The starting design is a 124-residue nanobody (VHH) that sits against a largely helical patch of its target, a DUF971 domain-containing protein.

Starting design: QVQLQESGGGLVQAGDSLRLSCAASGRTSSLIVMGWFRQAPGKEREFVAGIYVSNGRTHYADFVKGRFTISRDNVKNTVYLQMNSLKPEDTAVYYCAASTSLVPLSSEEEYDYWGQGTQVTVSS

Target: MQSEFHRDGTLRITMSSPHEPSHEPATIDLERDVGLTIVWDDDTVSRFGLEELRVNCPCAECRGLRDQGAAVWPKPTSQQPLRAEGAELVGAWGVSLRWNDGHSTGIYAWDVLRAWGER

The two are predicted to dock like this:
Amino acid sequence: MQSEFHRDGTLRITMSSPHEPSHEPATIDLERDVGLTIVWDDDTVSRFGLEELRVNCPCAECRGLRDQGAAVWPKPTSQQPLRAEGAELVGAWGVSLRWNDGHSTGIYAWDVLRAWGER
Amino acid sequence: QVQLQESGGGLVQAGDSLRLSCAASGRTSSLIVMGWFRQAPGKEREFVAGIYVSNGRTHYADFVKGRFTISRDNVKNTVYLQMNSLKPEDTAVYYCAASTSLVPLSSEEEYDYWGQGTQVTVSS
């Protein structure tokens, strides 16, 4: 799915509803300067800050950096403040995020986002 | 690298409570998830409870049914499993595990660091 930000800095993805709730996203809103909001198919809502998402990026590179005790973000060359540059669905099971530091390899699975962000 | 050490196991009677501790050492600031698994004799190891380090969100296996609580002390880098209303079927070796990636809490294969385990025995 290809998406670009609206003038107000938001990117929204709307999913097809399943026949009954399956704990999948119904809408995904990314605000480039604020964070990610997911409305799930059971009408619950999860919210994530940009830095929270970036620092906890699940990709192999970020996992490797943490294993070495190195910072994932910020690095000396990182643009600040952190901004999201985009999001793209990955199959039926997750979303990838692109960042203004050039990073784009993290895929956030729905089951992880739901469990991690649940109030 | 991260090292995990469980403690608090022992022999108790059915209905008793027990608190397990897991002390993490090494590069503990890089931990993203921590969890408890258990293995009874002749059975496969199974998920018990997990916690996301960044925000304290938790998840539990269905068999827990509110009897166990996972918690974390960020200052001591220690995770706890409070086990209440223990049953003989809770008899197992309990393992602490951790990952440096944001992964599903119940996915055993995603945990890279494991303790040696602590025995919990519940007699009737």

All structures and changes in binding described here are computed predictions, not measurements. Residues are numbered sequentially along each chain, without an antibody numbering scheme.

In the binder's CDR1, R27, S30 and I32 lie along target residues R66 to Q68. In CDR2, Y52, S54, N55 and R57 gather around target W116. CDR3 spans both areas: L102 rests on the target's hydrophobic Y108, V112 and W116, while S99, T100, S101, E110, D112 and Y113 form a polar network around target R63, R66 and D67. Each variant is built on and compared with the template, the best design up to that point.

Y52V+N55W changes two CDR2 residues. In the template, Y52 lies against target A115 and W116, and N55 hydrogen-bonds to the W116 backbone. Predicted affinity falls sharply, and the variant has no reliable bound position. Valine may be too short to cover the helix as the ring does, and tryptophan may be too bulky for the asparagine's place.

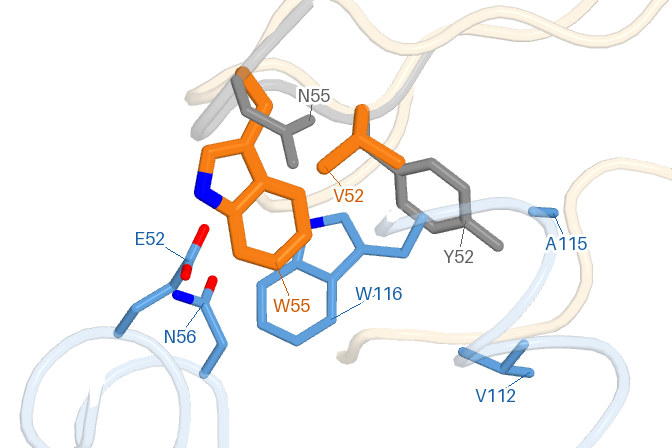
Y52V+N55W laid onto the template's pose near target A115 and W116, with old side chains gray, new ones orange and target residues blue. These views use one predicted model apiece and draw its polar contacts as dashes; the discussion ignores those that don't recur across predictions.

L102I+P104Q alters the CDR3 leucine that touches target Y108, V112 and W116, along with the proline that rests on V112. The result is a large fall in predicted affinity, with no dependable model of the complex. Isoleucine branches closer to the backbone than leucine and may fit this surface poorly, although the glutamine could also be responsible.

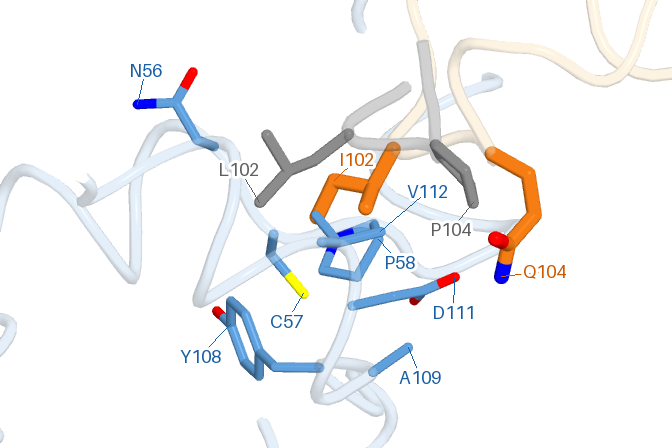
L102I+P104Q overlaid on the template's pose, beside target Y108, D111 and V112.

S54T+S101L enlarges two binder serines. S54 hydrogen-bonds to target W116, while S101 bonds to the backbone of target P58 and lies against R63. Predicted affinity falls steeply, and the binder cannot be placed with confidence. Leucine has no hydroxyl to offer P58, and either larger side chain could crowd a closely fitted site.

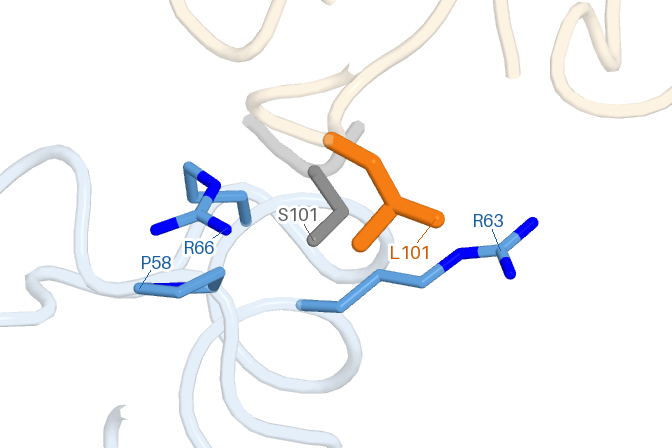
S101L with target P58, R63 and R66.

In S54G+P104S, the binder gives up the hydroxyl that bonds to target W116 and the proline ring that meets target V112. There is a large drop in predicted affinity, and no trustworthy pose emerges. Loss of the W116 hydrogen bond is a plausible cause, perhaps compounded by the flexibility of glycine.

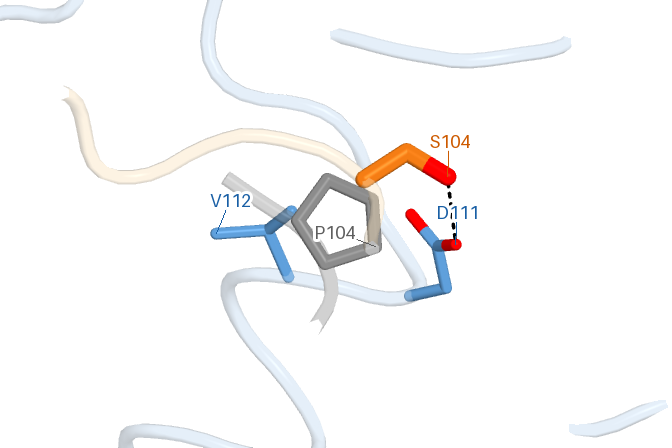
P104S next to target D111 and V112.

S54T+L102V puts branched side chains in place of the serine bonded to target W116 and the leucine lying on Y108, V112 and W116. Predicted affinity falls far below the template's, and the docking is uncertain. Valine probably lacks leucine's reach, but S54T has not been tested alone and may share the blame.

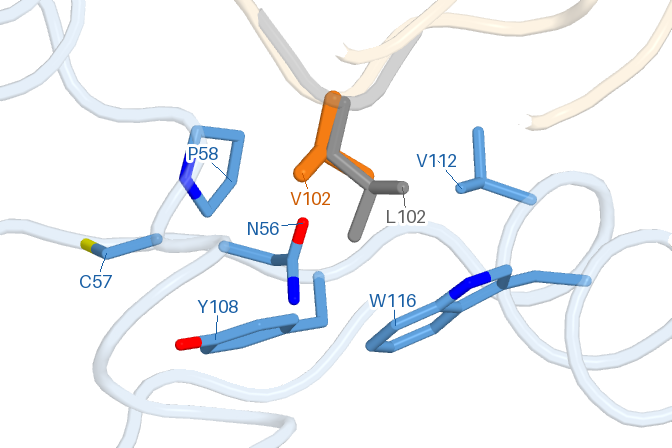
L102V superimposed on the template's pose, among target Y108, V112 and W116.

S99A+D112P replaces two binder partners of target R63. S99 hydrogen-bonds to it, and D112 forms a salt bridge with it while sitting near the like-charged target D67. Predicted affinity falls. Neither new residue keeps a stable contact with the target, and binder E110 also loses its salt bridge to R63. Proline may distort the base of CDR3, which would explain an effect reaching beyond the replaced positions.

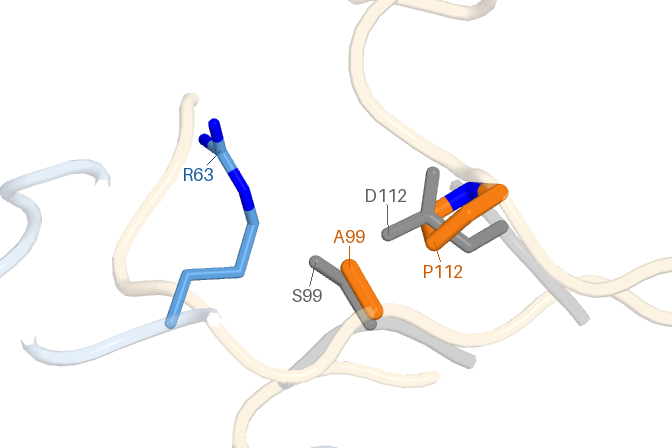
S99A+D112P around target R63.

P104S+D112R exchanges the proline on target V112 for serine and reverses the charge of the aspartate near target R63 and D67. Predicted affinity rises, and this variant becomes the template. S104 only grazes target D111 and V112, while R112 forms a salt bridge with D67 despite lying close to the positive R63. Turning repulsion from D67 into attraction is a likely benefit, though the serine may contribute. Its acceptance here also suggests that S54G is the more harmful half of S54G+P104S.

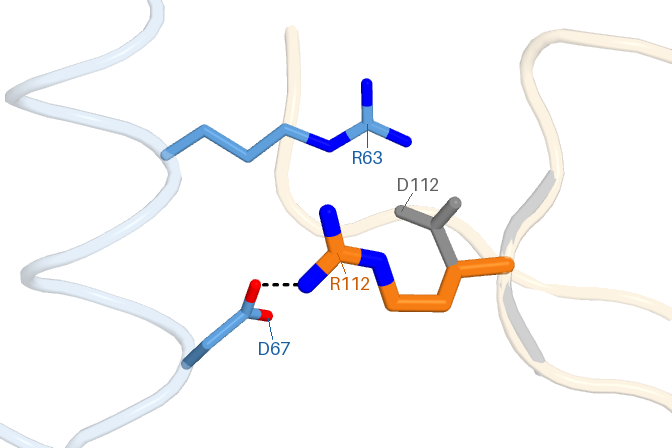
D112R with target R63 and D67.

S30G+Y52F trims two binder side chains. S30 touches target R66 and bonds to its backbone, and Y52 covers target A115 and W116. The pair raises predicted affinity, and both replacements enter the template. F52 keeps the ring's contacts, so the tyrosine hydroxyl appears dispensable. G30 hardly reaches R66, but binder T100 gains packing against that residue and Q1 now meets target D67. Smaller side chains may let the binder settle more closely, although their separate effects are unknown.

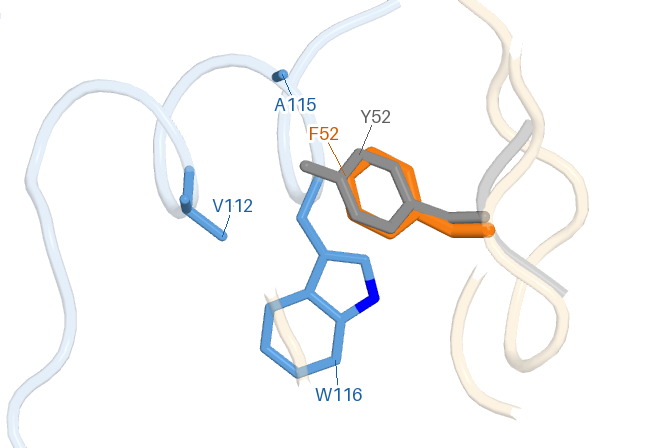
Y52F against target V112, A115 and W116.

R27F+L102W introduces two aromatic residues. At this point binder R27 lies against target Q68 and bonds to its backbone, and L102 still sits on Y108, V112 and W116. Predicted affinity falls by a wide margin, and the binder shifts on the target. F27 finds no lasting contact, while W102 leaves Y108 and touches N56, V112, A115 and W116. Binder F52 slides off W116 toward D111 and V112, and I32 and Q1 lose their packing. The tryptophan seems too large for leucine's place and may push the other loops out of position.

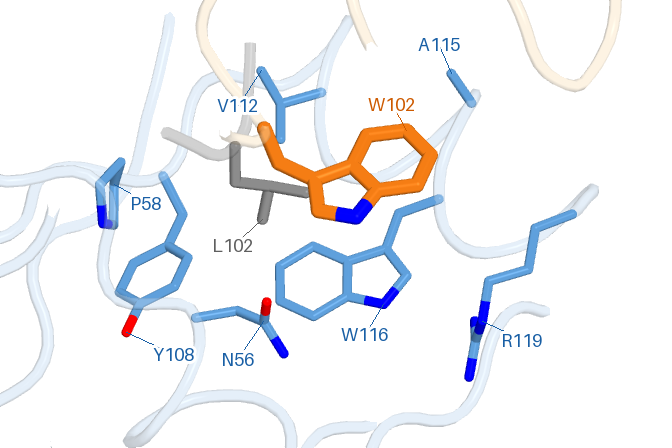
L102W among target N56, Y108, V112, A115 and W116.

L102P+R112K changes the same leucine on the target's hydrophobic patch, together with the binder arginine, which in this template lies near target R63 without its bridge to D67. A steep fall in predicted affinity follows, with no credible bound arrangement. Proline both shortens the side chain and constrains the backbone, making it a likelier cause than the charge-preserving lysine.

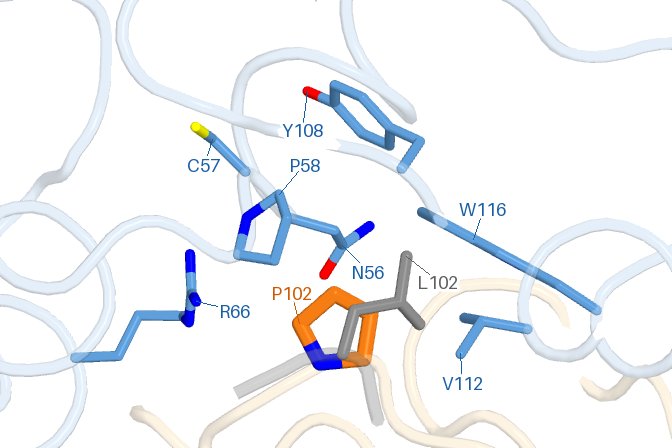
L102P near target P58, Y108, V112 and W116.

S101T+S104F acts on two CDR3 serines, the first engaging target P58 and R63 and the second skimming D111 and V112. Predicted affinity falls heavily. Yet T101 retains the P58 backbone bond and the R63 contact, and F104 rests against target D111 and A115, so the contacts do not explain the loss. Strain from the added methyl or burial of the acidic D111 under a ring are possibilities.

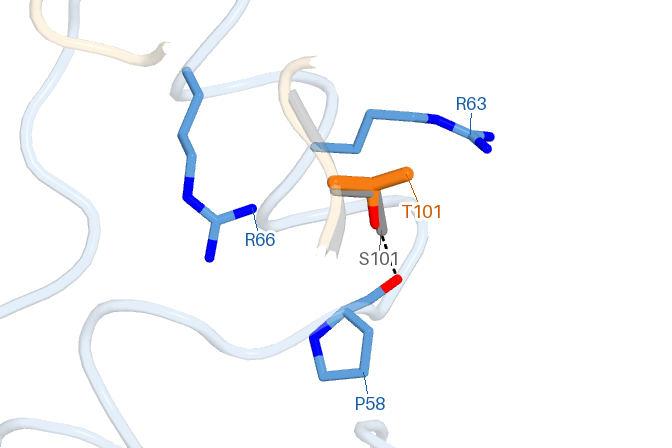
S101T beside target P58, R63 and R66.

G30S+R112D restores two starting residues, replacing the glycine that brushes target R66 and the arginine near target R63. Predicted affinity falls. S30 lies against R66 again and D112 regains its salt bridge with R63, while binder R27 and R57 add hydrogen bonds to the target backbone. However, binder T100 loses packing against R66. The seating of CDR3 may matter more than these recovered polar contacts.

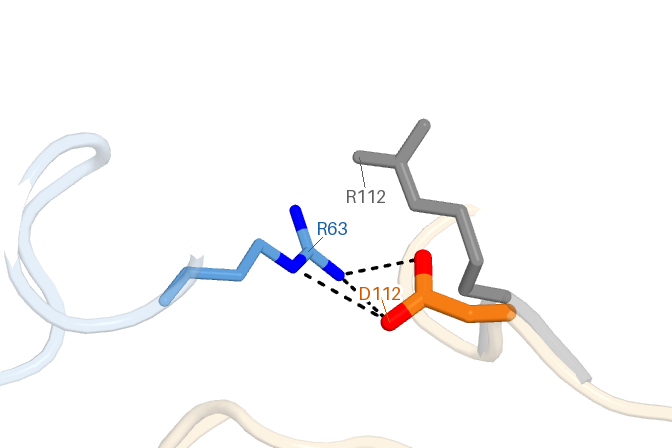
R112D next to target R63.

G30W+F52V puts tryptophan in place of the binder glycine at the fringe of target R66, and valine in place of the phenylalanine covering target A115 and W116. Predicted affinity falls a long way, and it is unclear where the binder would sit. Tryptophan may find no room at position 30. Valine at 52 also appears in Y52V+N55W, with a similar result, which suggests that a ring matters there, though neither variant isolates it.

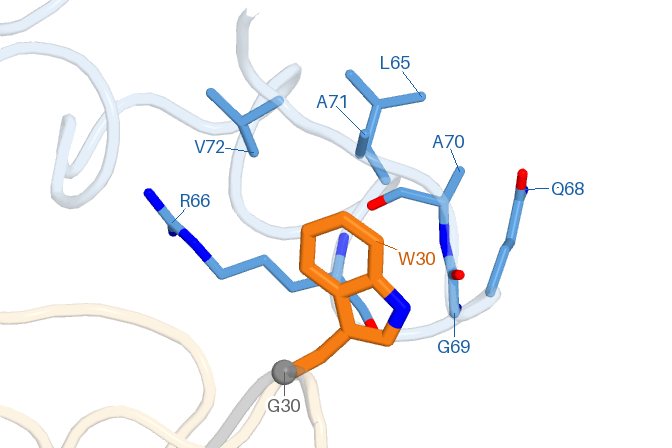
G30W laid onto the template's pose, near target L65, R66, Q68 and G69.

R57Q+Y113E replaces the binder arginine that touches target E118 and bonds to its backbone, and the tyrosine that hydrogen-bonds to target D67. Predicted affinity is essentially unchanged, so the template stays. Q57 keeps the E118 bond and adds contact with target W116, whereas E113 has no consistent partner. Binder E110 and R112 gain contacts with target R63 as Q1 and T100 lose packing around R66 and D67. The gains and losses may simply cancel.

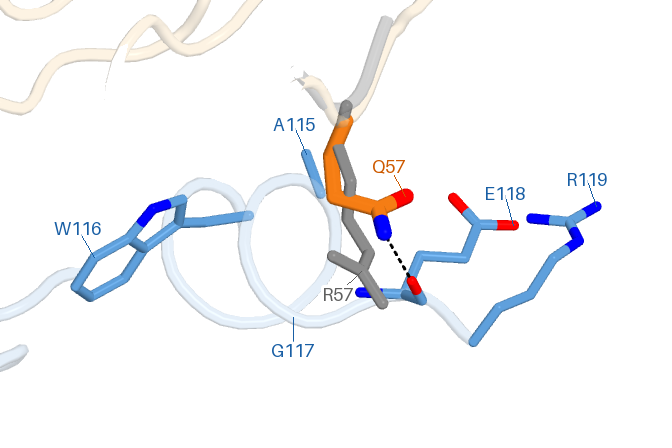
R57Q alongside target W116, G117 and E118.

R27Y+R57S removes two binder arginines, which lie against target Q68 and E118 respectively and bond to their backbones. Predicted affinity rises, and both replacements are carried forward. Y27 spreads over target Q68 and G69, and S57 keeps the E118 backbone bond while touching W116. Binder Q1 trades its packing on target D67 for a hydrogen bond between the two backbones. A flat ring probably suits the surface exposed at G69, and serine may make the bond at position 57 with less flexibility to lose. Either could account for the gain.

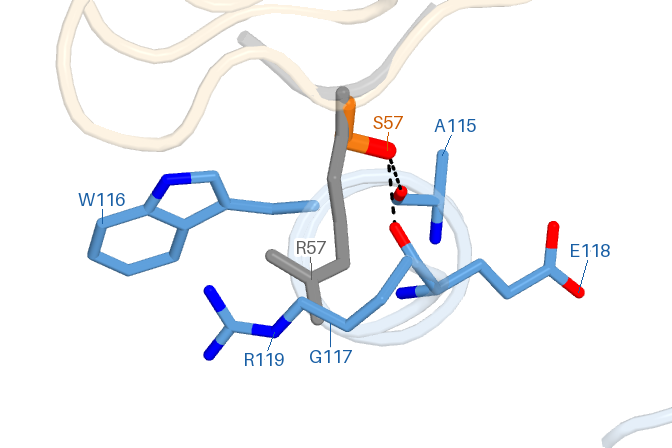
R57S beside target W116, G117 and E118.

S104N+Y113R changes the binder serine at the edge of target D111 and V112, and the tyrosine bonded to target D67. Predicted affinity holds about level, and neither replacement is kept. N104 gains a hydrogen bond to D111, but R113 makes no persistent contact and binder Q1 loses its backbone bond to D67. A gain on one side of the interface appears to offset losses on the other.

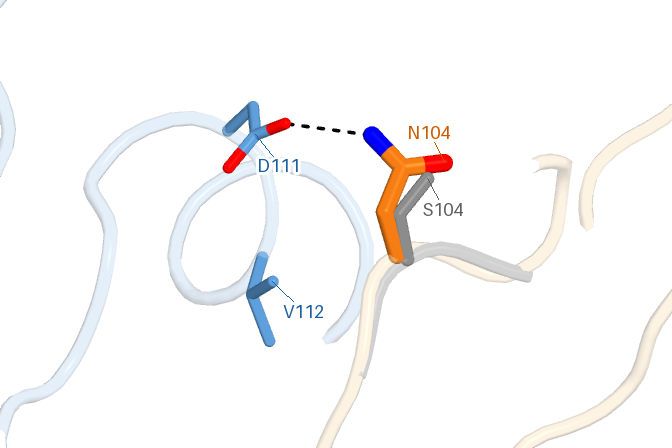
S104N with target D111 and V112.

G30A+S57K enlarges the binder glycine that lightly meets target R66 and the serine that touches target W116 and bonds to the E118 backbone. Predicted affinity falls sharply. A30 rests on R66, and K57 bonds to the backbone of target G117 in place of the serine's contacts, while binder E110 and R112 gain contacts with target R63. Arginine is tolerated at position 57, so positive charge alone is an unlikely cause. The missing E118 bond, which arginine, glutamine and serine all make, or crowding at position 30 fits better.

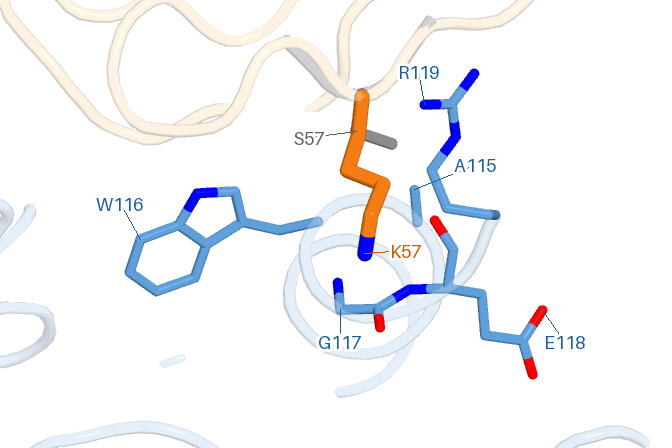
S57K near target W116, G117 and E118.

The best design overall is R27Y+S30G+Y52F+R57S+P104S+D112R, with a confidently modelled interface and a predicted affinity far above that of the starting design.

Final design: QVQLQESGGGLVQAGDSLRLSCAASGYTSGLIVMGWFRQAPGKEREFVAGIFVSNGSTHYADFVKGRFTISRDNVKNTVYLQMNSLKPEDTAVYYCAASTSLVSLSSEEEYRYWGQGTQVTVSS

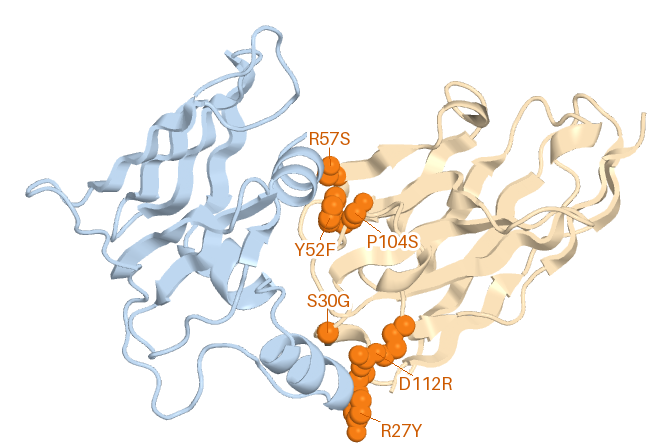
The whole final complex, with the target pale blue, the binder pale orange and side chains that differ from the start as orange spheres.

The predictions favor a binder that holds two neighbouring areas of this target, though paired replacements make each single-position preference an inference. On the hydrophobic face formed by target Y108, V112, A115 and W116, they favor leucine at binder position 102 and an aromatic ring at 52. Compact polar residues surround these: S54 bonds to W116, and N55, S57 and H59 bond to the target backbone at W116, E118 and A115.

Along target R63 to G69, the favored binder has tyrosine at 27, glycine at 30, I32 and T100 against R66, and S101 reaching the nearby P58 backbone. Target D67 takes hydrogen bonds from binder Q1, T100 and Y113 and a salt bridge from R112, whereas added salt bridges to target R63 do not track with higher predicted affinity. Binder positions 104 and 113 allow some latitude, with serine or asparagine accepted at 104.

The replacements to avoid are those seen only in variants whose predicted affinity falls: reshaping L102, enlarging S101, altering S54, adding a side chain at 30, and placing valine at 52, tryptophan at 55, lysine at 57, phenylalanine at 104 or proline at 112.